# A nanobody against a Thermodesulfobium peptidase S24 and S26 domain protein

Target sequence, possibly a single domain of the protein: MQRTGFPSPARNYEKLDLDFNKLLIDSPSSTFFFKTKRDYKELGLKNGDIIIVDRSKNPKKSVLSVVLLDGRLTIKDTSDIKPETEIFGKITYVIRKL

Starting nanobody (VHH), numbered sequentially rather than by an antibody scheme: QVQLVESGGGLVQAGGSLRLSCAVSGRISSNTYIGWFRQAPGKEREFVATIHWSGDSTLYADSVKGRFTISRDTAKNMVFLQMNSLKIEDTALYYCAVDANEDLFSGYFPEAYDYWGQGTQVTVSS

Predicted starting complex, target first:
């Protein structure tokens, strides 16, 4: 697996024999990777965190999601957004290199 | 505030090479990604490659790995796409785009890119 960027795991990870795909990816075609470019201090996220997002899941209240705000994707707790805010997908995992 | 002008497209035989250029005007933050996308007639715009403006990080679509190379020249505010071993399937309008998002990097979604050029046509013939 290349780490100089992260392609969508749905499209590139099908060739991996690692249990990692089985543990982290329920729906490869709806699973997306992001990387944070800043700290989200109130959410416990740090710059450089890898964010796994599943678009097939409906976020419940008080979960982290990638949302569209002011024309840009960002991360919010769903309890902190207006009901009409477009949600890209639910964050299922955060991966941090120590 | 960012403007993008692509150049270098044209007609080329299969197996041939082209080099696309993207001149970027305006302010570019060090944490920006600049990428190439392409769109064939009747198809959706698809990701080709992207590069981090201040680092060495690159990402390629599987369909172009080993054939295409993205690079940048920060002193000239330019991004390049070297396309080798061209196939008929590479025929498309090629766009340069900037992901200026300061919060998240997605890399491969056209919707994540904020500024777009008008495109340069690449036509690969047999």
């Amino acid at each position: 697996m290349q780490r100089t960027g992260f392609p969508s795991p749905a499209r590139n990870y099908e060739k991996l024999d690692l249990d990692f795909n089985k543990l982290l990816i329920d729906s490869p075609s709806s699973t997306f990777f992001f990387k944070t470019k800043r700290d989200y201090k109130e959410l416990g996220l740090k710059n450089g965190d890898i964010i796994i997002v599943d678009r097939s899941k409906n976020p419940k209240k008080s979960v982290l999601s990638v949302v569209l705000l002011d024309g840009r994707l960002t991360i919010k707790d769903t309890s902190d957004i207006k009901p009409e805010t477009e949600i890209f997908g639910k964050i299922t995992y955060v991966i941090r290199k120590l | 505030q960012v403007q993008l002008v692509e150049s270098g497209g044209g007609l080329v035989q299969a197996g041939g090479s082209l080099r696309l250029s993207c001149a970027v005007s305006g302010r570019i933050s060090s944490n920006t990604y600049i990428g190439w996308f392409r769109q064939a007639p009747g198809k959706e715009r698809e990701f080709v490659a992207t590069i981090h403006w201040s680092g060495d990080s690159t990402l390629y679509a599987d369909s172009v790995k080993g054939r295409f190379t993205i690079s940048r020249d920060t002193a000239k505010n330019m991004v390049f796409l070297q396309m080798n071993s061209l196939k008929i399937e590479d025929t498309a309008l090629y766009y340069c785009a900037v992901d200026a998002n300061e919060d998240l990097f997605s890399g491969y979604f056209p919707e994540a890119y904020d500024y777009w050029g008008q495109g340069t046509q690449v036509t690969v013939s047999s």

The site combines target strand residues F32 to T36, V66, L68, R72 to I75 and F88 with loop residues K37, R38 and Y40. The starting binder meets it mainly through CDR3, while N31 and Y33 of CDR1 touch the target's K37. All structures and outcomes here are computed, so each verdict on binding is a prediction rather than a measurement.

## CDR3 and the neighboring loops

With the starting design as the baseline, T58A+E102P sharply lowers predicted affinity. The binder's T58, in CDR2, has no stable contact, and its E102, in CDR3, only grazes target K37 and R38. The candidate cannot be placed reliably on the target. Proline may distort CDR3, though the replacements are not tested separately.

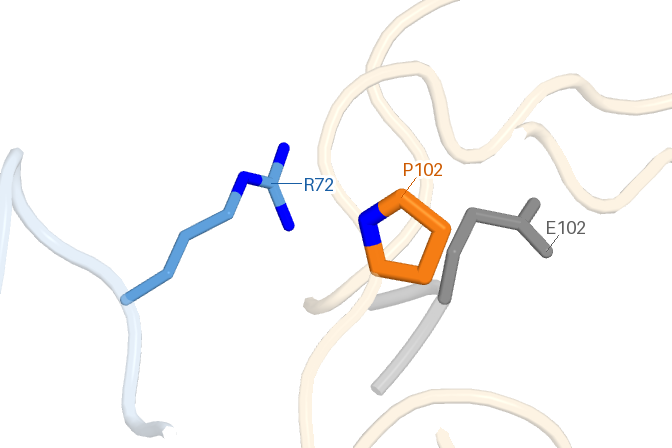
E102P near target R72, with the old side chain gray, the new one orange and target residues blue, as in all close-ups. These views use one predicted model apiece and draw its polar contacts as dashes; some don't hold up in repeat predictions, and the text doesn't count them.

Binding-wise, the N31T+E111L candidate is predicted to be essentially unchanged. In CDR1, T31 keeps the backbone hydrogen bond to target K37 but loses asparagine's packing against it. In CDR3, L111 reaches target F88, where glutamate made no lasting contact. A loss and a gain may cancel, or both may be unimportant.

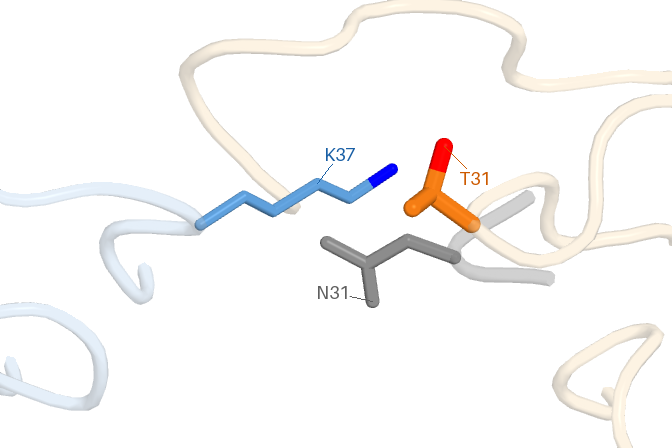
N31T beside target K37.

S106G+Y108F probably makes no difference to binding. Glycine gives up the binder's packing on target F34, and F108 rests against target F33 instead of hydrogen bonding to its backbone. Binder D99 gains a salt bridge to target K37, while D103 loses its backbone bond to target Y40. Both hydroxyls appear dispensable here, and the starting design remains the running best.

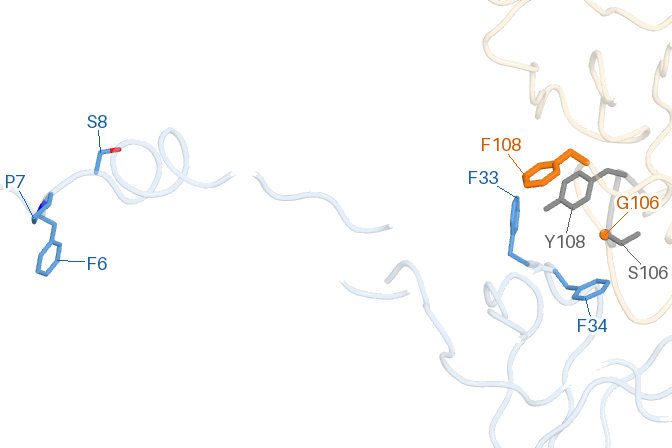
Y108F and S106G with target F6, P7, S8, F33 and F34.

If T32S+F109L is introduced, the predicted verdict is improvement, and this candidate becomes the running best. Binder position 32, in CDR1, only brushes target K37 with either side chain. F109 lies against target F32, F34 and F88, whereas L109 keeps only F32 in this model, and binder D103 loses its bond to target Y40. Leucine may fit the aromatic patch more comfortably, but the contacts do not explain the gain.

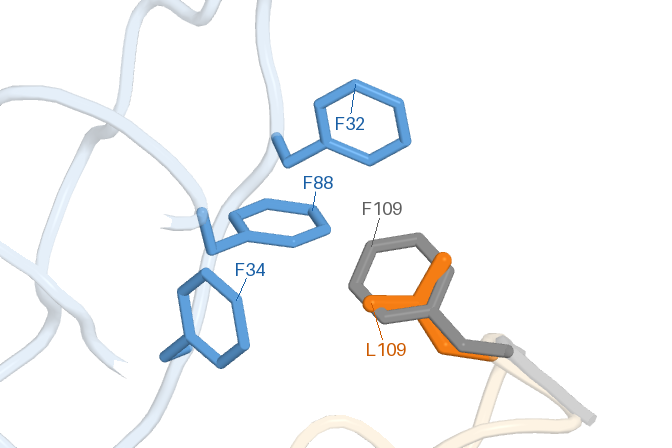
F109L with target F32, F34 and F88.

## The middle of CDR3 and its flanks

The D103E+L104K candidate is classed as strongly affinity-reducing in the prediction. In the running best, binder D103 forms salt bridges with target R38 and R72 and hydrogen bonds with T74 and the K37 backbone. Binder L104 sits in a pocket formed by target F34, T36, V66, L73, T74 and I75. The candidate has no dependable bound arrangement. Putting a charge into that largely hydrophobic pocket is a plausible cause, although the longer acid may contribute.

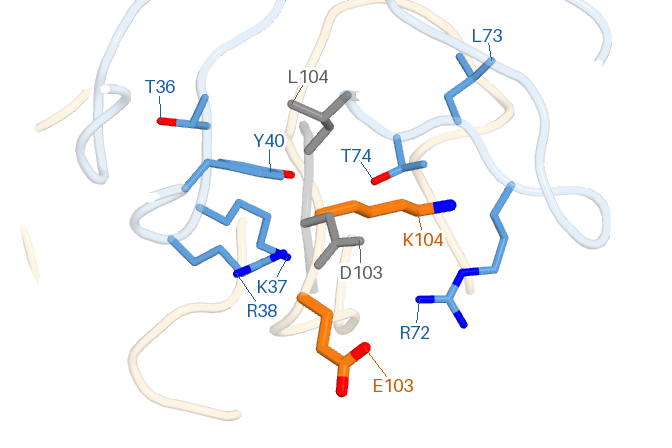
L104K and D103E with target T36, K37, R38, Y40, R72, L73 and T74.

With D99V+L104I, the binder's predicted affinity falls. Binder position 99 stays at the margin of target K37. I104 retains target F34, V66, L73 and I75 but misses T36 and T74, and neighboring F105 stops packing on target K35. D103 regains its bond to target Y40. Isoleucine branches closer to the backbone and may fill the pocket less well, though losing the acid near K37 could also matter.

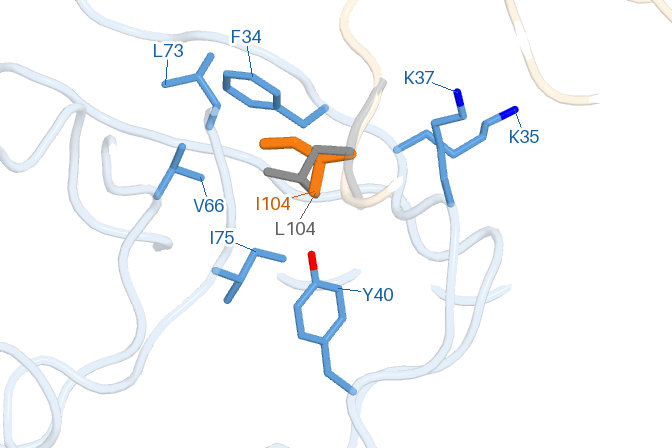
L104I with target F34, K35, K37, Y40, V66, L73 and I75.

Against the running best, S32T+I34V keeps predicted affinity at baseline. Neither new CDR1 side chain holds a contact with the target, and the old ones offered only S32's glancing approach to K37. Since restoring threonine costs nothing evident, F109L looks the likelier source of the earlier gain, although I34V clouds the comparison. Neither replacement is kept.

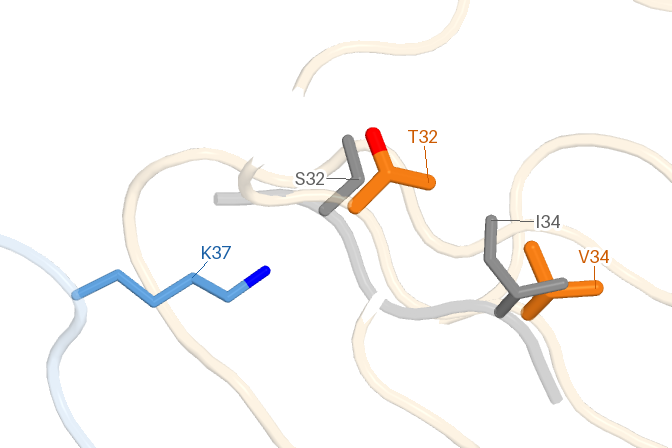
S32T and I34V near target K37.

In predicted binding, the A100T+E111L candidate is greatly improved, and both replacements pass into the running best. Binder position 100 makes no steady contact before or after, and binder Y33 stops packing on target K37. L111 now lies on target L73 and F88, a hydrophobic surface better suited to leucine than to glutamate. Yet E111L was neutral alongside N31T, so the gain may depend on T100, on the L109 now nearby, or on keeping N31.

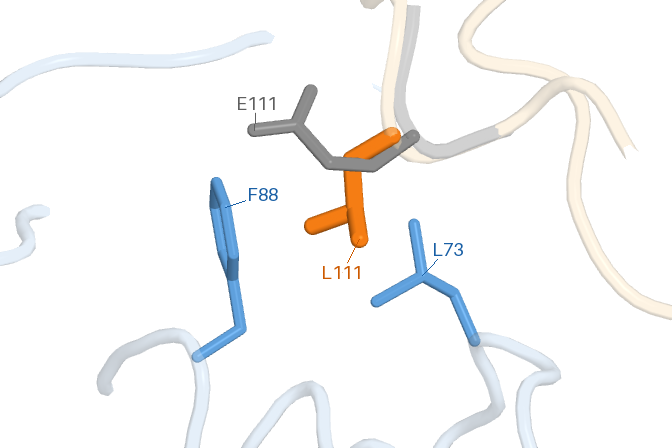
E111L with target L73 and F88.

N101W+D103E probably impairs binding severely. W101 preserves the binder's contacts with target K37, R72 and L73. E103 keeps the salt bridge to target R38 and the hydrogen bond to T74, but loses the R72 bridge and the packing on T74. Binder L111 also leaves target F88, and gains elsewhere, including Y108 against target F32, do not compensate. The extra bulk at either position may shift the loop.

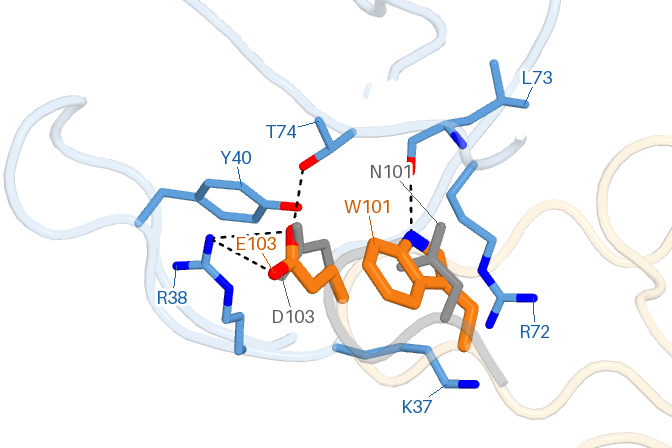
D103E and N101W with target K37, R38, Y40, R72, L73 and T74.

## CDR3 along the target's aromatic strand

If S106N+G107P is introduced, the expected result is weaker binding. Binder N106 keeps serine's packing on target F34 and adds a hydrogen bond to the F33 backbone. P107, like glycine, has no stable target contact. However, binder Y108 loses its hold on target F33, and F105 its packing on K35. Proline may restrict a turn that needs glycine's flexibility, outweighing the new bond and added contacts with target K37 and Y40.

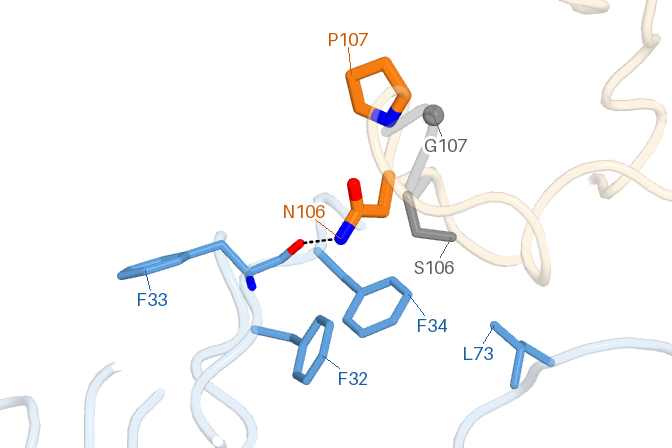
S106N and G107P with target F32, F33, F34 and L73.

For D103Q+L104Y, the predicted classification is strongly affinity-reducing. No trustworthy complex emerges, so there are no new contacts to compare. Glutamine removes the charge that pairs with target R38 and R72, while tyrosine brings a large ring and a hydroxyl to the pocket that holds leucine. Either could be enough.

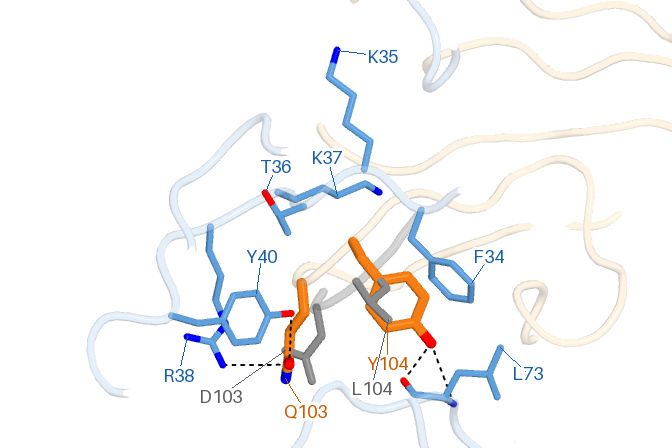
L104Y and D103Q with target F34, K35, T36, K37, R38, Y40 and L73.

When L109N+D114S modifies the binder, its computed affinity falls. In the current running best, L109 reaches target F32, F34 and F88. Asparagine retains only F32, and binder L111 loses target L73, although S106 gains a bond to the F33 backbone. Binder position 114 just skims target G71 either way. A polar amide is probably a poor cover for the aromatic patch, though the lost acid may share responsibility.

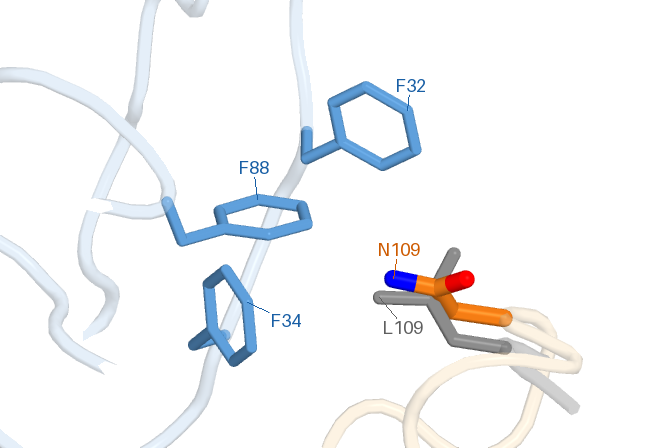
L109N with target F32, F34 and F88.

Relative to the running best, Y33S+S106N raises predicted affinity, and both replacements are carried forward. The binder's Y33 is by now only grazing target K37, and serine makes no steady contact. N106 again bonds to the target's F33 backbone while packing on F34. Binder Y108 keeps its own backbone bond and shifts its packing from target F33 to F32, while F105 loses its packing on K35. This supports proline as the earlier problem, but Y33S may contribute to the gain.

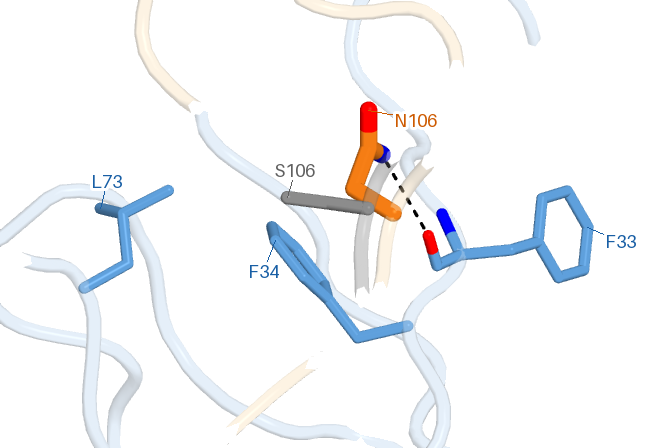
S106N with target F33, F34 and L73.

Binding-wise, the D103N+N106I candidate is predicted to be heavily impaired. Binder N103 has nearly aspartate's shape, but makes a neutral hydrogen bond to target R38 in place of the salt bridge and no longer hydrogen bonds to T74. I106 packs on target F34 and L73 but cannot make the amide's bond to F33, and binder L109 loses target F88. New contacts with target K35 and K37 apparently do not offset these losses.

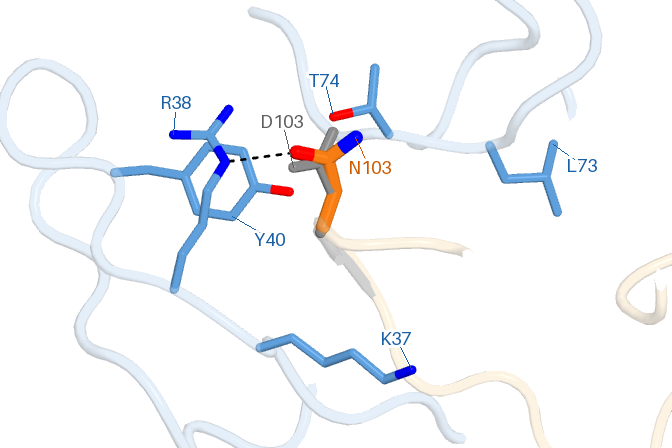
D103N with target K37, R38, Y40, L73 and T74.

## The K37, R72 and F88 sides of the site

F105L+Y108S probably weakens binding. Binder L105 keeps phenylalanine's backbone pairing with target K35 and its packing on K37. S108, however, loses both tyrosine's packing on target F32 and its bond to the F33 backbone. Since phenylalanine was tolerated at 108 earlier, the missing ring is a likelier cause than the missing bond, though F105L may also carry a cost.

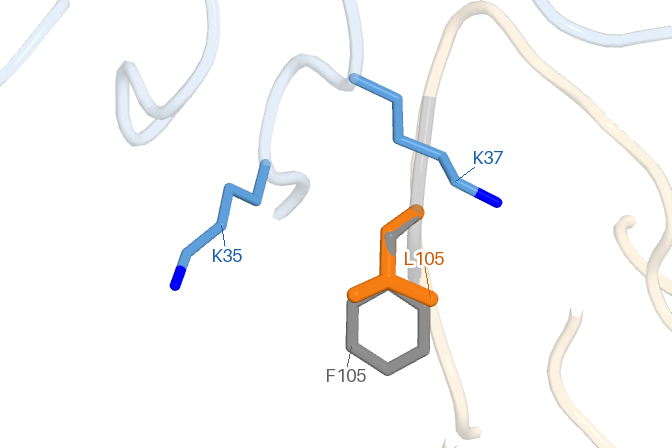
F105L with target K35 and K37.

With T100W+F105E introduced, the predicted verdict is severe impairment. In the present running best, binder T100 hydrogen bonds to target R72 through both backbone and side chain, and tryptophan loses that contact altogether. E105 preserves the backbone pairing with target K35 and the packing on K37, but forms no salt bridge with either lysine. The lost R72 bonds and an unpaired charge are both plausible penalties.

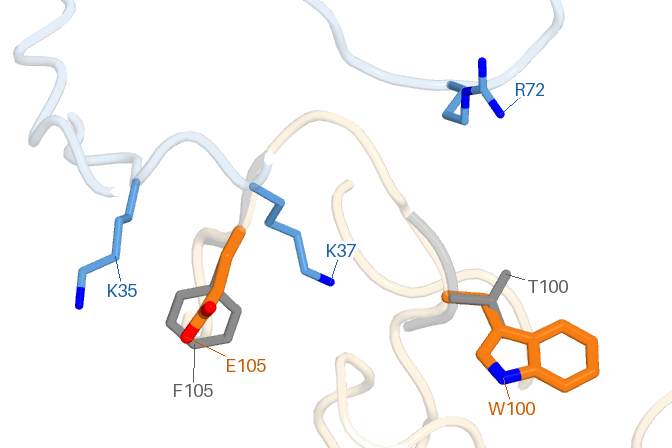
F105E and T100W with target K35, K37 and R72.

E102W+Y108W is classed as strongly affinity-reducing by prediction. Binder W102 packs on target R72, whereas glutamate only skirted K37 and R38. W108 scarcely meets target F33 and gives up tyrosine's F32 packing and backbone bond. The larger ring may not fit there, and removing an acid near so many basic target residues could also hurt.

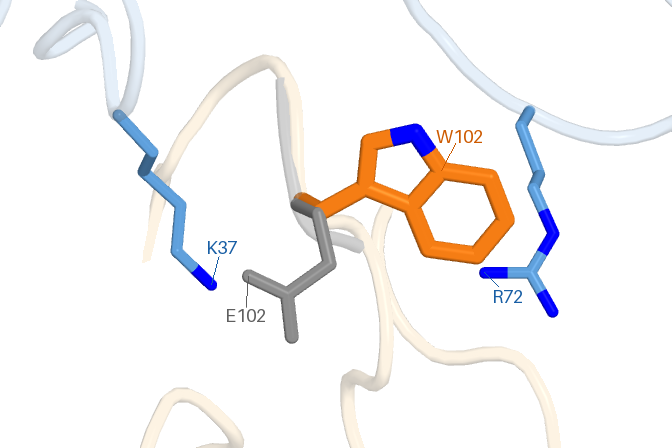
E102W with target K37 and R72.

Through N106L+L111F, the binder's expected affinity drops steeply. L106 trades the hydrogen bond to target F33 for packing on L73, while staying on F34. F111 touches target L73 instead of leucine's L68 and F88. Binder L104 also loses target F34 and L109 loses F88, although F105 and Y108 gain some packing. The hydrophobic side chains may be crowding one another out of position.

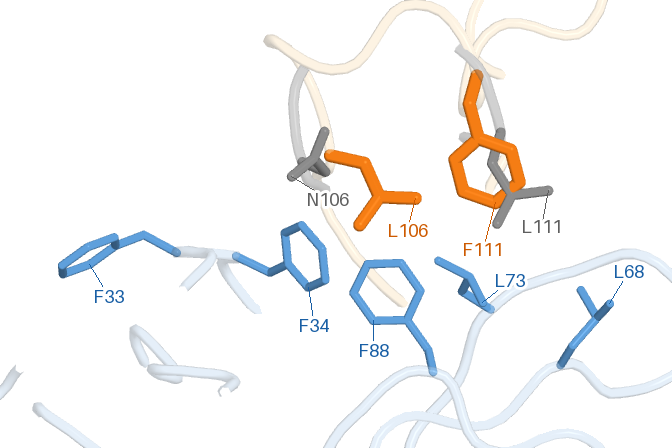
N106L and L111F with target F33, F34, L68, L73 and F88.

## The whole interface

The best design overall carries T32S+Y33S+A100T+S106N+F109L+E111L. It is predicted to bind far better than the start, with a confidently modeled interface.

Final sequence: QVQLVESGGGLVQAGGSLRLSCAVSGRISSNSSIGWFRQAPGKEREFVATIHWSGDSTLYADSVKGRFTISRDTAKNMVFLQMNSLKIEDTALYYCAVDTNEDLFNGYLPLAYDYWGQGTQVTVSS

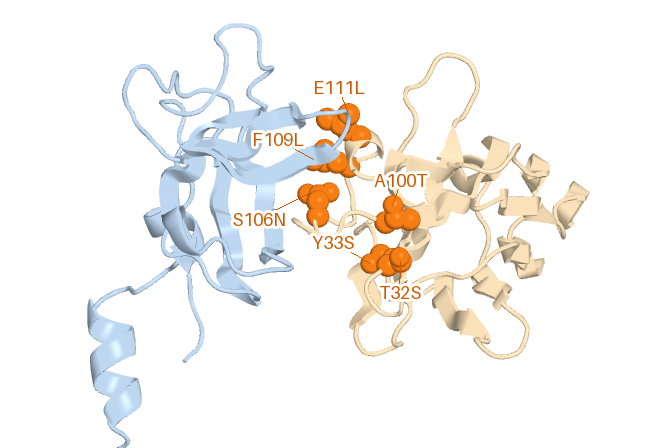
The final complex, with the target pale blue, the binder pale orange and side chains that differ from the start as orange spheres.

The predictions favor a CDR3 centered on aspartate at 103, against target R38 and T74, and leucine at 104, in the hydrophobic pocket. Every candidate that alters either fares worse, even with conservative replacements, although all replacements are tested in pairs.

Around that center, the models favor small polar side chains. Binder T100 bonds to target R72, N101 to the L73 backbone and N106 to the F33 backbone. Binder D114 adds a salt bridge to R72, N31 and N101 hold K37, and F105 pairs its backbone with K35. The target's hydrophobic surface at F32, L68 and F88 appears to suit leucines at binder positions 109 and 111, beside a tyrosine or possibly phenylalanine ring at 108.

The predictions argue against proline at binder positions 102 and 107, tryptophan at 100, 101, 102 and 108, charge at 104 and 105, and a polar residue at 109. They also disfavor trading the amide at 106 for a branched hydrocarbon or enlarging 111. On this target, close fit and satisfied polar groups appear to count for more than added bulk.